A lone tryptophan sits in a loop at this site on the DUF600 domain-containing protein of Campylobacter lari. The site also offers leucine side chains, exposed strand backbone and several charged groups, and a 93-residue minibinder faces it mainly with helices 2 and 4.

Target sequence: MKKIFEEEISILQANMLKACLKYVNYQVDVVYIYCCNEDGTLLGDYFYKINNKMYMKHKINEAFNDYSFDVSSDSQGIVLDVLLTNIEAIERLCKRCNQKIPTEMKIIYNLKTNELNINYAYQNIWSEELIKLPQHIVQNWFDELKMN

Starting binder: MEELLKELEEIFEELREASKEGEFDEELQRELNKRFVELRKKVAEEKSKELVKEVNRRFEKLFSEFDEDDKELYYKIMNFLENFYLSFSRLLR

Predicted starting complex, target first:
Amino acid sequence: MKKIFEEEISILQANMLKACLKYVNYQVDVVYIYCCNEDGTLLGDYFYKINNKMYMKHKINEAFNDYSFDVSSDSQGIVLDVLLTNIEAIERLCKRCNQKIPTEMKIIYNLKTNELNINYAYQNIWSEELIKLPQHIVQNWFDELKMN
Amino acid sequence: MEELLKELEEIFEELREASKEGEFDEELQRELNKRFVELRKKVAEEKSKELVKEVNRRFEKLFSEFDEDDKELYYKIMNFLENFYLSFSRLLR
């Protein structure tokens, strides 16, 4: 049961990784994916490290001289749809397998080292605070990585 | 049905006002997030594909109403909207 759960959740997480990597044609050093399922809110977001610099998904073309990725809202929406689909699938999988449903997943994949790290949270992260949203959590995470 | 679409349009009007005023602050984002979550729950309870399709059509019409002069504001608003648009669209699946 637990081994099957871990195999199935890994497939769903790989789907999210593939979508975010196709957006940049795999030409990044690290991809970061934020997943939220808290207090009725589903959110997916992603950003990248390219040549040791952090880039938001709409600014990735600033990292390249020779070509231009499609950073339109439509292109970003295709990726977001995959993220939300797989976040919902993870919730259903957790219910079927009697596993606790994560409120937050932070997925970090380093293409240079082939190292994958996934951090789960199960407590409320932002919904009990008066002004915070998951978008603010994503921005803070990006800013922290940019300062390092 | 009409009541739900009215609430949707009221949320949209708040977004239009934020875009016009040039700011989309955290307090407004939290308010609209809560309203969208509650609205989606009610739309789902109607079990009407026609309602969901009309909600989607209204989102799609709204997307064309924002100018891109302030690129950061534009992306902030669009990011917020796309997340909910897709969340509603998934009720058709």
């Amino acid at each position: 049961m637990k081994k099957i759960f871990e195999e199935e959740i890994s497939i769903l997480q790989a789907n999210m990784l593939k979508a975010c990597l196709k957006y940049v044609n795999y030409q990044v050093d690290v991809v970061y994916i934020y997943c939220c399922n808290e207090d009725g809110t589903l959110l997916g977001d992603y950003f990248y490290k390219i040549n040791n610099k952090m880039y938001m998904k709409h600014k990735i073309n600033e990292a390249f001289n020779d070509y231009s990725f499609d950073v339109s809202s439509d292109s970003q929406g295709i990726v977001l749809d995959v993220l939300l689909t797989n976040i919902e699938a993870i919730e259903r999988l957790c219910k079927r397998c009697n596993q606790k449903i994560p409120t937050e997943m932070k997925i970090i994949y380093n293409l240079k080292t082939n190292e994958l790290n996934i951090n789960y949270a199960y407590q409320n992260i932002w919904s009990e605070e008066l002004i915070k949203l998951p978008q603010h959590i994503v921005q803070n995470w990006f800013d922290e990585l940019k300062m390092n | 049905m009409e009541e739900l679409l009215k609430e949707l349009e009221e949320i949209f009007e708040e977004l239009r006002e934020a875009s016009k005023e040039g700011e989309f602050d955290e307090e407004l984002q939290r308010e609209l997030n809560k309203r969208f979550v509650e609205l989606r729950k009610k739309v789902a309870e109607e079990k009407s594909k026609e309602l969901v399709k009309e909600v989607n059509r209204r989102f799609e019409k709204l997307f064309s109403e924002f100018d891109e002069d302030d690129k950061e504001l534009y992306y902030k608003i669009m990011n917020f909207l796309e997340n909910f648009y897709l969340s509603f669209s998934r009720l058709l699946r």

Nothing here is measured in an experiment: the structures and all effects on binding are computed predictions. Each round mutates the binder, starting from the running best.

## Round 1: N33Q

Binder N33, on helix 2, hydrogen bonds to target T41 and rests against target L133. With glutamine, predicted affinity holds steady, so the starting design stays. The longer amide keeps the leucine contact but loses the hydrogen bond, which seems to contribute little.

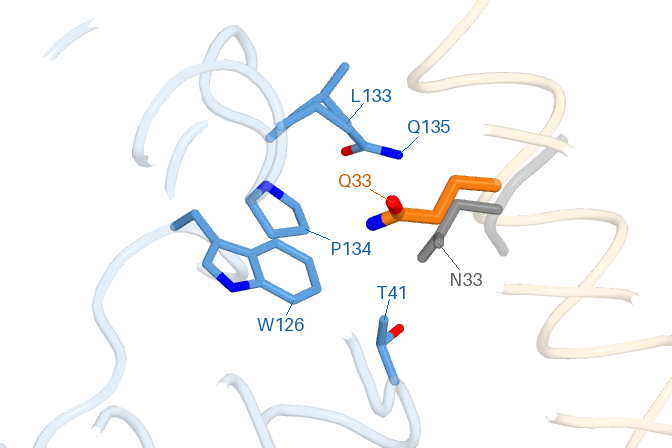
N33Q, with the old side chain in gray, the new one in orange, and target residues including T41, W126 and L133 in blue. The close-ups each come from a single predicted structure, whose polar contacts are dashed; the text follows the consensus of the predictions, so the two can differ.

## Round 2: E72L+R90Y

On helix 4, E72 hydrogen bonds to target H58 and pairs with target K59, while R90 forms salt bridges with target D81 and E88 and contacts L84 and T85. Predicted affinity falls sharply, and the pair is dropped. The variant cannot be placed reliably on the target. Removing charge pairs at both ends of the helix is a plausible cause, though neither mutation is isolated.

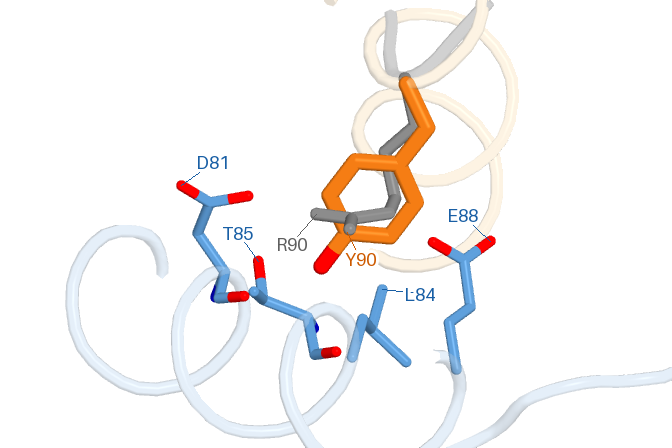
R90Y, with the variant overlaid on the earlier design's pose, beside target D81, L84, T85 and E88.

## Round 3: R40V+E72K

R40, on helix 2, only grazes target E88, whereas E72 engages target H58 and K59. The result is a large fall in predicted affinity, and the starting design remains. Again no trustworthy pose emerges. A lysine facing target K59 could be repelled, but the valine, a poor helix former, may also be responsible.

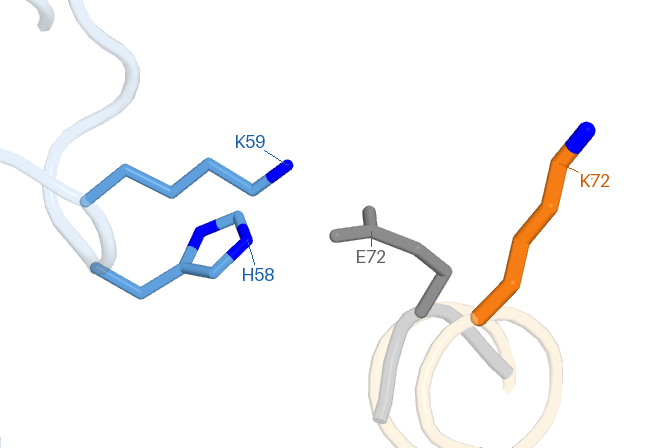
E72K with target H58 and K59.

## Round 4: E82D

E82, midway along helix 4, lies against target S73. Shortening it to aspartate leaves predicted affinity level, and the mutation is not kept. D82 merely brushes target S73, G77 and L80, suggesting that the glutamate's contact is worth little.

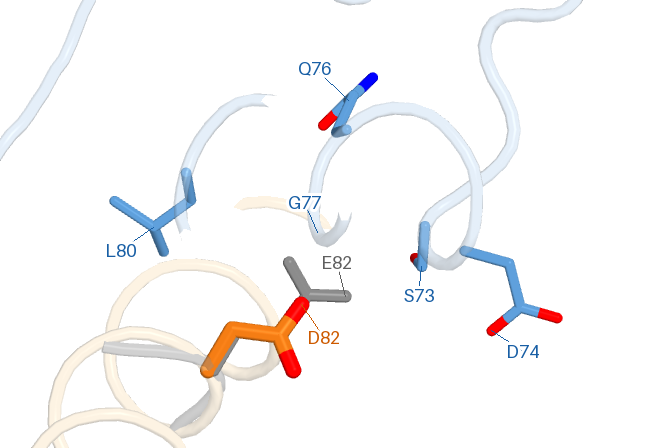
E82D near target S73, G77 and L80.

## Round 5: N83H

N83, on helix 4, hydrogen bonds to the backbone of target L42 and touches target L43. Predicted affinity hardly moves, so asparagine stays. Histidine bonds to the backbone of target G44 and contacts target L43 and L80, but binder R30 and R93 lose hydrogen bonds. Gains and losses may cancel.

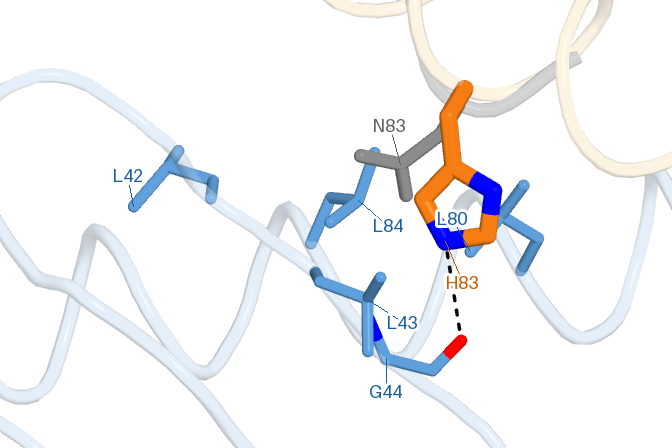
N83H beside target L42, L43, G44 and L80.

## Round 6: E82W

Tryptophan now replaces the glutamate that leans on target S73. Predicted affinity rises greatly, making this the running best. W82 hydrogen bonds to target S73 and covers target G77. Glycine leaves a hollow on a helix surface, and a broad ring probably fills it as neither acidic side chain can. Elsewhere, binder R40 reaches the backbone of target G40 and binder K41 pairs with target D39, while binder R30 gives up several backbone hydrogen bonds.

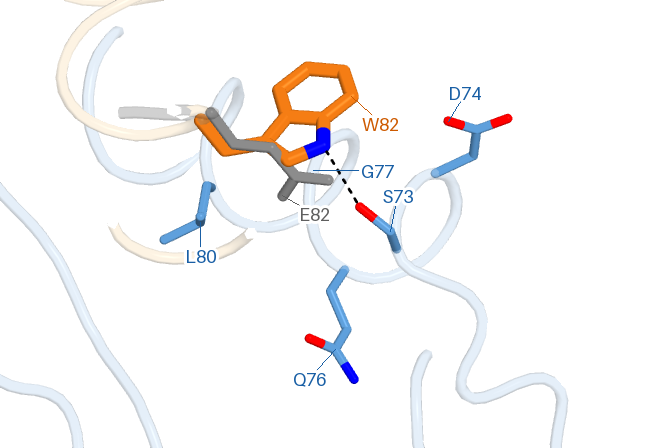
E82W with target S73, Q76, G77 and L80.

## Round 7: S87N

S87, on helix 4, makes only glancing contact with target T41, L42 and L84. With asparagine, predicted affinity rises, and the mutation joins E82W in the running best. N87 lies against target L42 and hydrogen bonds to its backbone, while binder V37 gains contact with target T41. The amide apparently spans a gap too wide for serine.

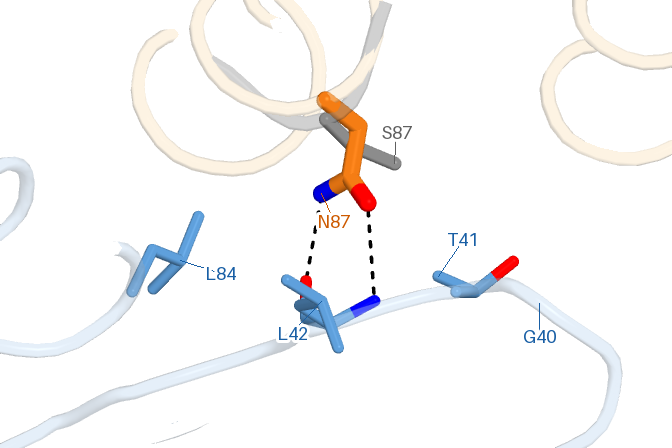
S87N beside target T41, L42 and L84.

## Round 8: E26I

E26, early in helix 2, rests on target H136. Isoleucine brings no real change in predicted affinity and is set aside. It touches the same histidine, so this contact probably does not depend on charge.

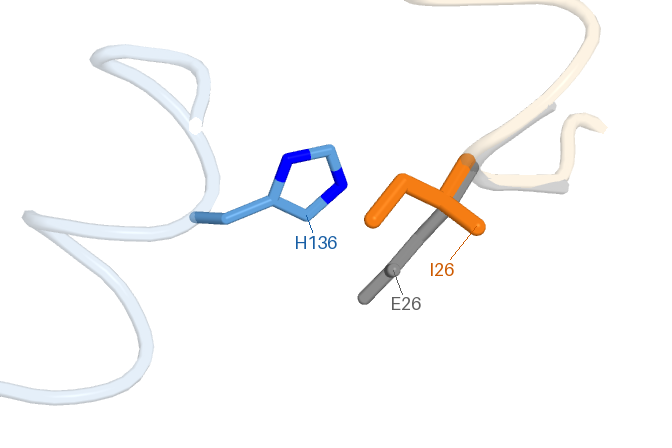
E26I with target H136.

## Round 9: N33F+N83Q

In the running best, N33 touches only target L133, while N83 contacts target L43 and bonds to the backbone of target G44. Predicted affinity rises, and both mutations are carried forward. F33 nestles among target L43, W126, L130, L133 and P134. Q83 keeps the asparagine's contacts and adds target L80. Burying a ring in that hydrophobic patch is an attractive explanation, consistent with polar glutamine gaining nothing there, but the credit belongs to the pair.

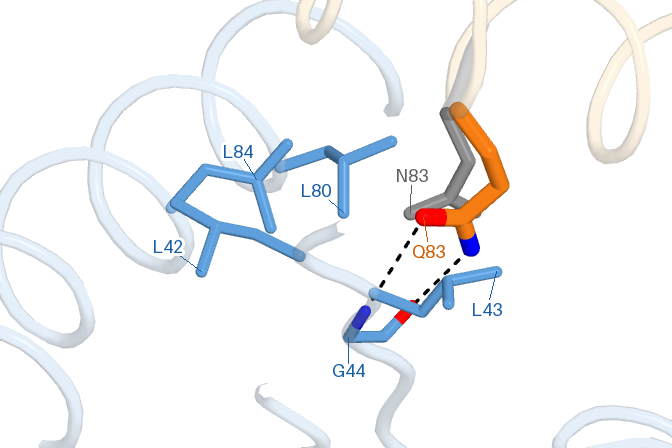
N83Q among target L43, G44 and L80.

## Round 10: R40K

Binder R40 now hydrogen bonds to the backbone of target G40. Predicted affinity is about the same with lysine, and arginine remains. K40 makes the same bond, so either long, positive donor seems to serve.

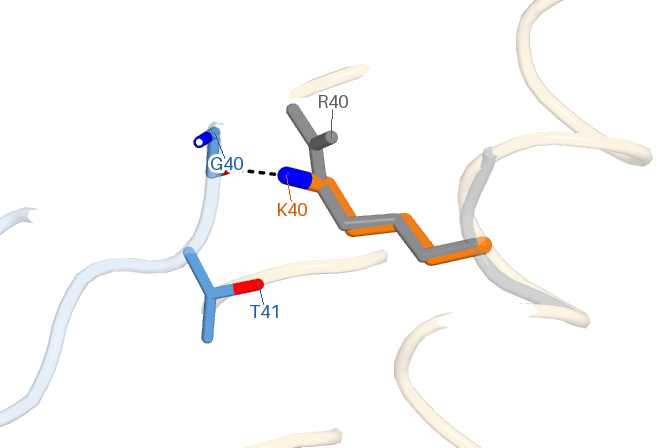
R40K near target G40 and T41.

## Round 11: N79D+L86Y

On helix 4, N79 sits at the fringe of target D45 and K57, and L86 lies against target L80, D81 and L84. Together the mutations leave predicted affinity flat, and neither is kept. D79 forms a salt bridge with target K57 but approaches the like charge of target D45, which may offset it. Y86 retains the leucine's contacts and bonds to the backbone of target G77, while binder Q29 loses its bond to target Q135.

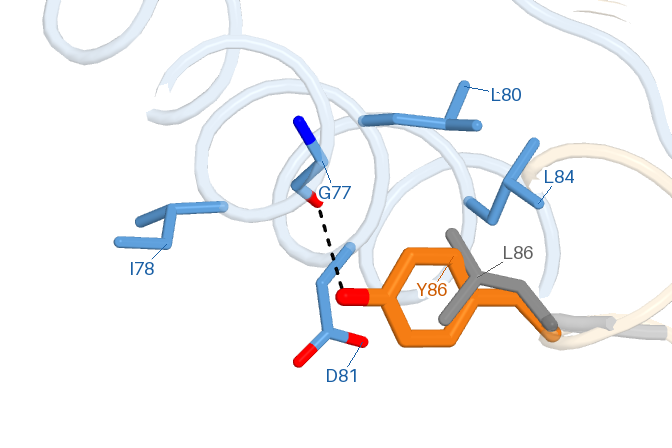
L86Y with target G77, L80, D81 and L84.

## Round 12: E72K

This time the charge at E72, which still engages target H58 and K59, is reversed alone. Predicted affinity is essentially unchanged, and glutamate stays. K72 finds no lasting partner, so the salt bridge looks dispensable in this design. The fall in round 3 may reflect R40V, the combination, or an earlier interface less able to absorb the loss.

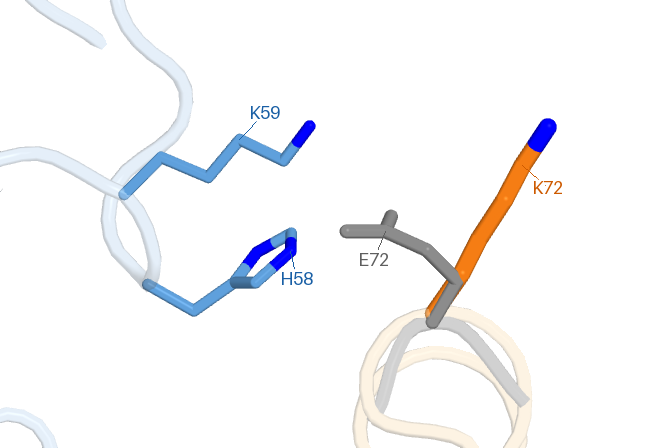
E72K beside target H58 and K59.

## Round 13: Q29H

Q29, on helix 2, hydrogen bonds to target Q135 and H136. Predicted affinity neither rises nor falls appreciably, and the running best stands. H29 keeps the bond to target Q135 and leans on target L133, while binder E26 picks up a bond to target H136. This looks like an even exchange.

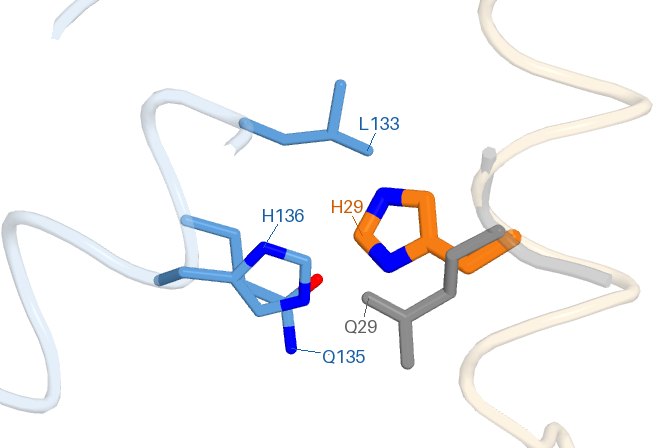
Q29H near target L133, Q135 and H136.

## Round 14: V37T+R93V

V37, on helix 2, touches target W126. R93, the binder's last residue, pairs with target D81 and hydrogen bonds to target T85. Predicted affinity stays level, and the pair is not adopted. T37 adds contact with target T41, while V93 has no stable contact. Binder R90 takes up target D81, perhaps compensating.

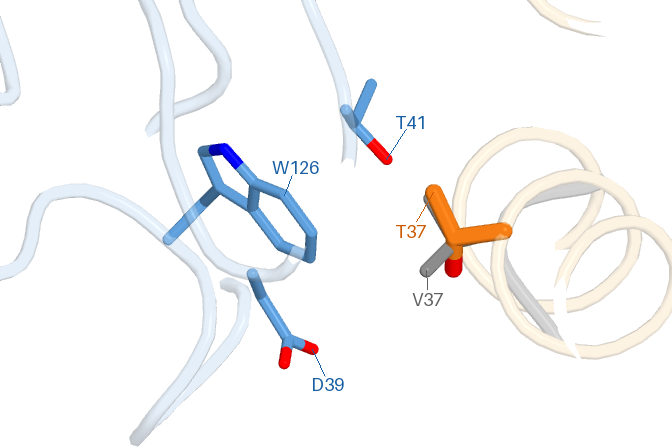
V37T with target D39, T41 and W126.

## Round 15: F80L+R93N

F80, on helix 4, scarcely reaches target Q135, and R93 holds target D81 and T85. There is little change in predicted affinity and none in the running best. L80 remains marginal and N93 lets go of the target, suggesting that neither position bears much load.

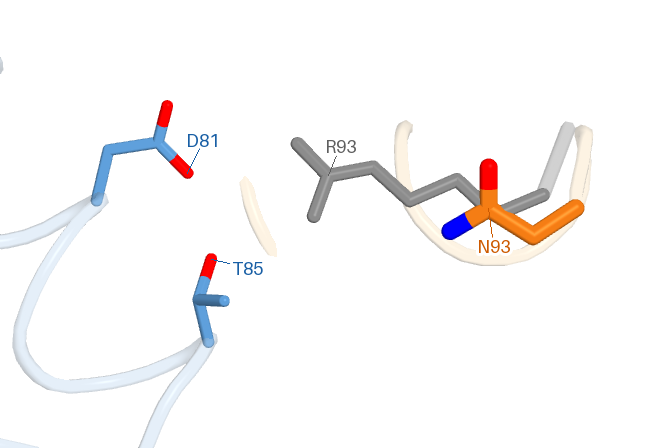
R93N near target D81 and T85.

## Round 16: R93H

Here only the terminal arginine, partner to target D81 and T85, is replaced. Predicted affinity holds, and arginine is retained. H93 makes no persistent contact, and nothing is gained elsewhere. A salt bridge at a chain end is probably too mobile and solvent-exposed to add much.

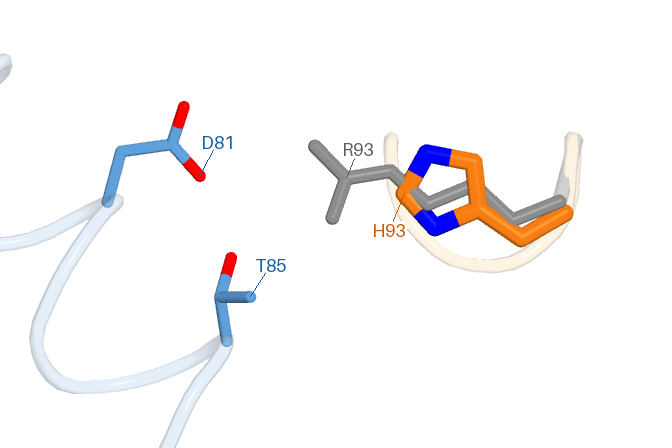
R93H with target D81 and T85.

## Round 17: E26H+F80Y

Binder E26 lies on target H136, and binder F80 skims target Q135. The variant matches the running best in predicted affinity and does not replace it. H26 preserves the histidine contact, and Y80 settles against target Q135, which loses its bond to binder Q29. One contact may simply substitute for another.

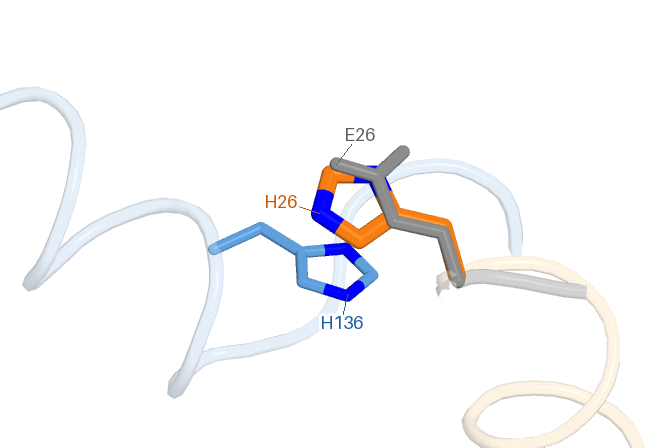
E26H beside target H136.

## Round 18: M78T

M78, on helix 4, rests against target S73. With threonine, predicted affinity is much the same, so methionine stays. T78 hydrogen bonds to that serine, apparently trading packing for a polar contact of similar value.

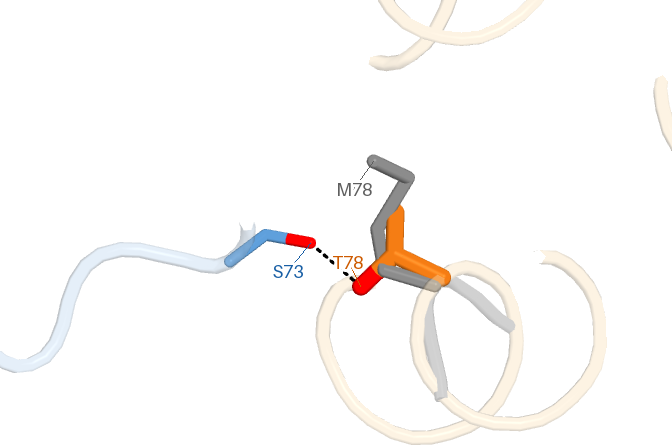
M78T with target S73.

## What the predictions favor

The best design overall carries N33F+E82W+N83Q+S87N, and its predicted affinity is far above that of the start, with a confidently modelled interface.

Final binder: MEELLKELEEIFEELREASKEGEFDEELQRELFKRFVELRKKVAEEKSKELVKEVNRRFEKLFSEFDEDDKELYYKIMNFLWQFYLNFSRLLR

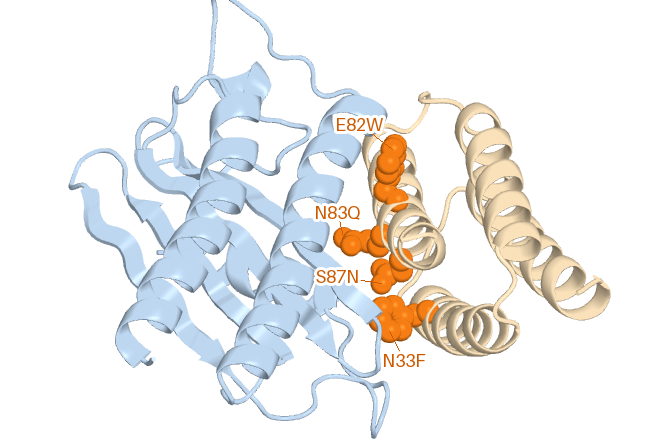
The final complex, with the target in pale blue, the binder in pale orange, and side chains that differ from the start as orange spheres.

The predictions most clearly favor tryptophan at binder position 82, covering target G77 and bonding to target S73. They also favor asparagine at 87, reaching the backbone of target L42. Phenylalanine at 33, in the hydrophobic patch around target W126, and glutamine at 83, bonded to the backbone of target G44, are supported as a pair. Around these, binder L86 lies on the target helix and binder R90 pairs with target E88.

Binder positions 26, 29, 78, 80 and 93 tolerate the substitutions tried without predicted gain, so an added contact is not automatically an improvement. The changes to avoid are those that remove several charged side chains at once: replacing binder E72 together with R90 or R40 is strongly disfavored in the starting design, even though E72 alone can be changed once the central contacts are in place.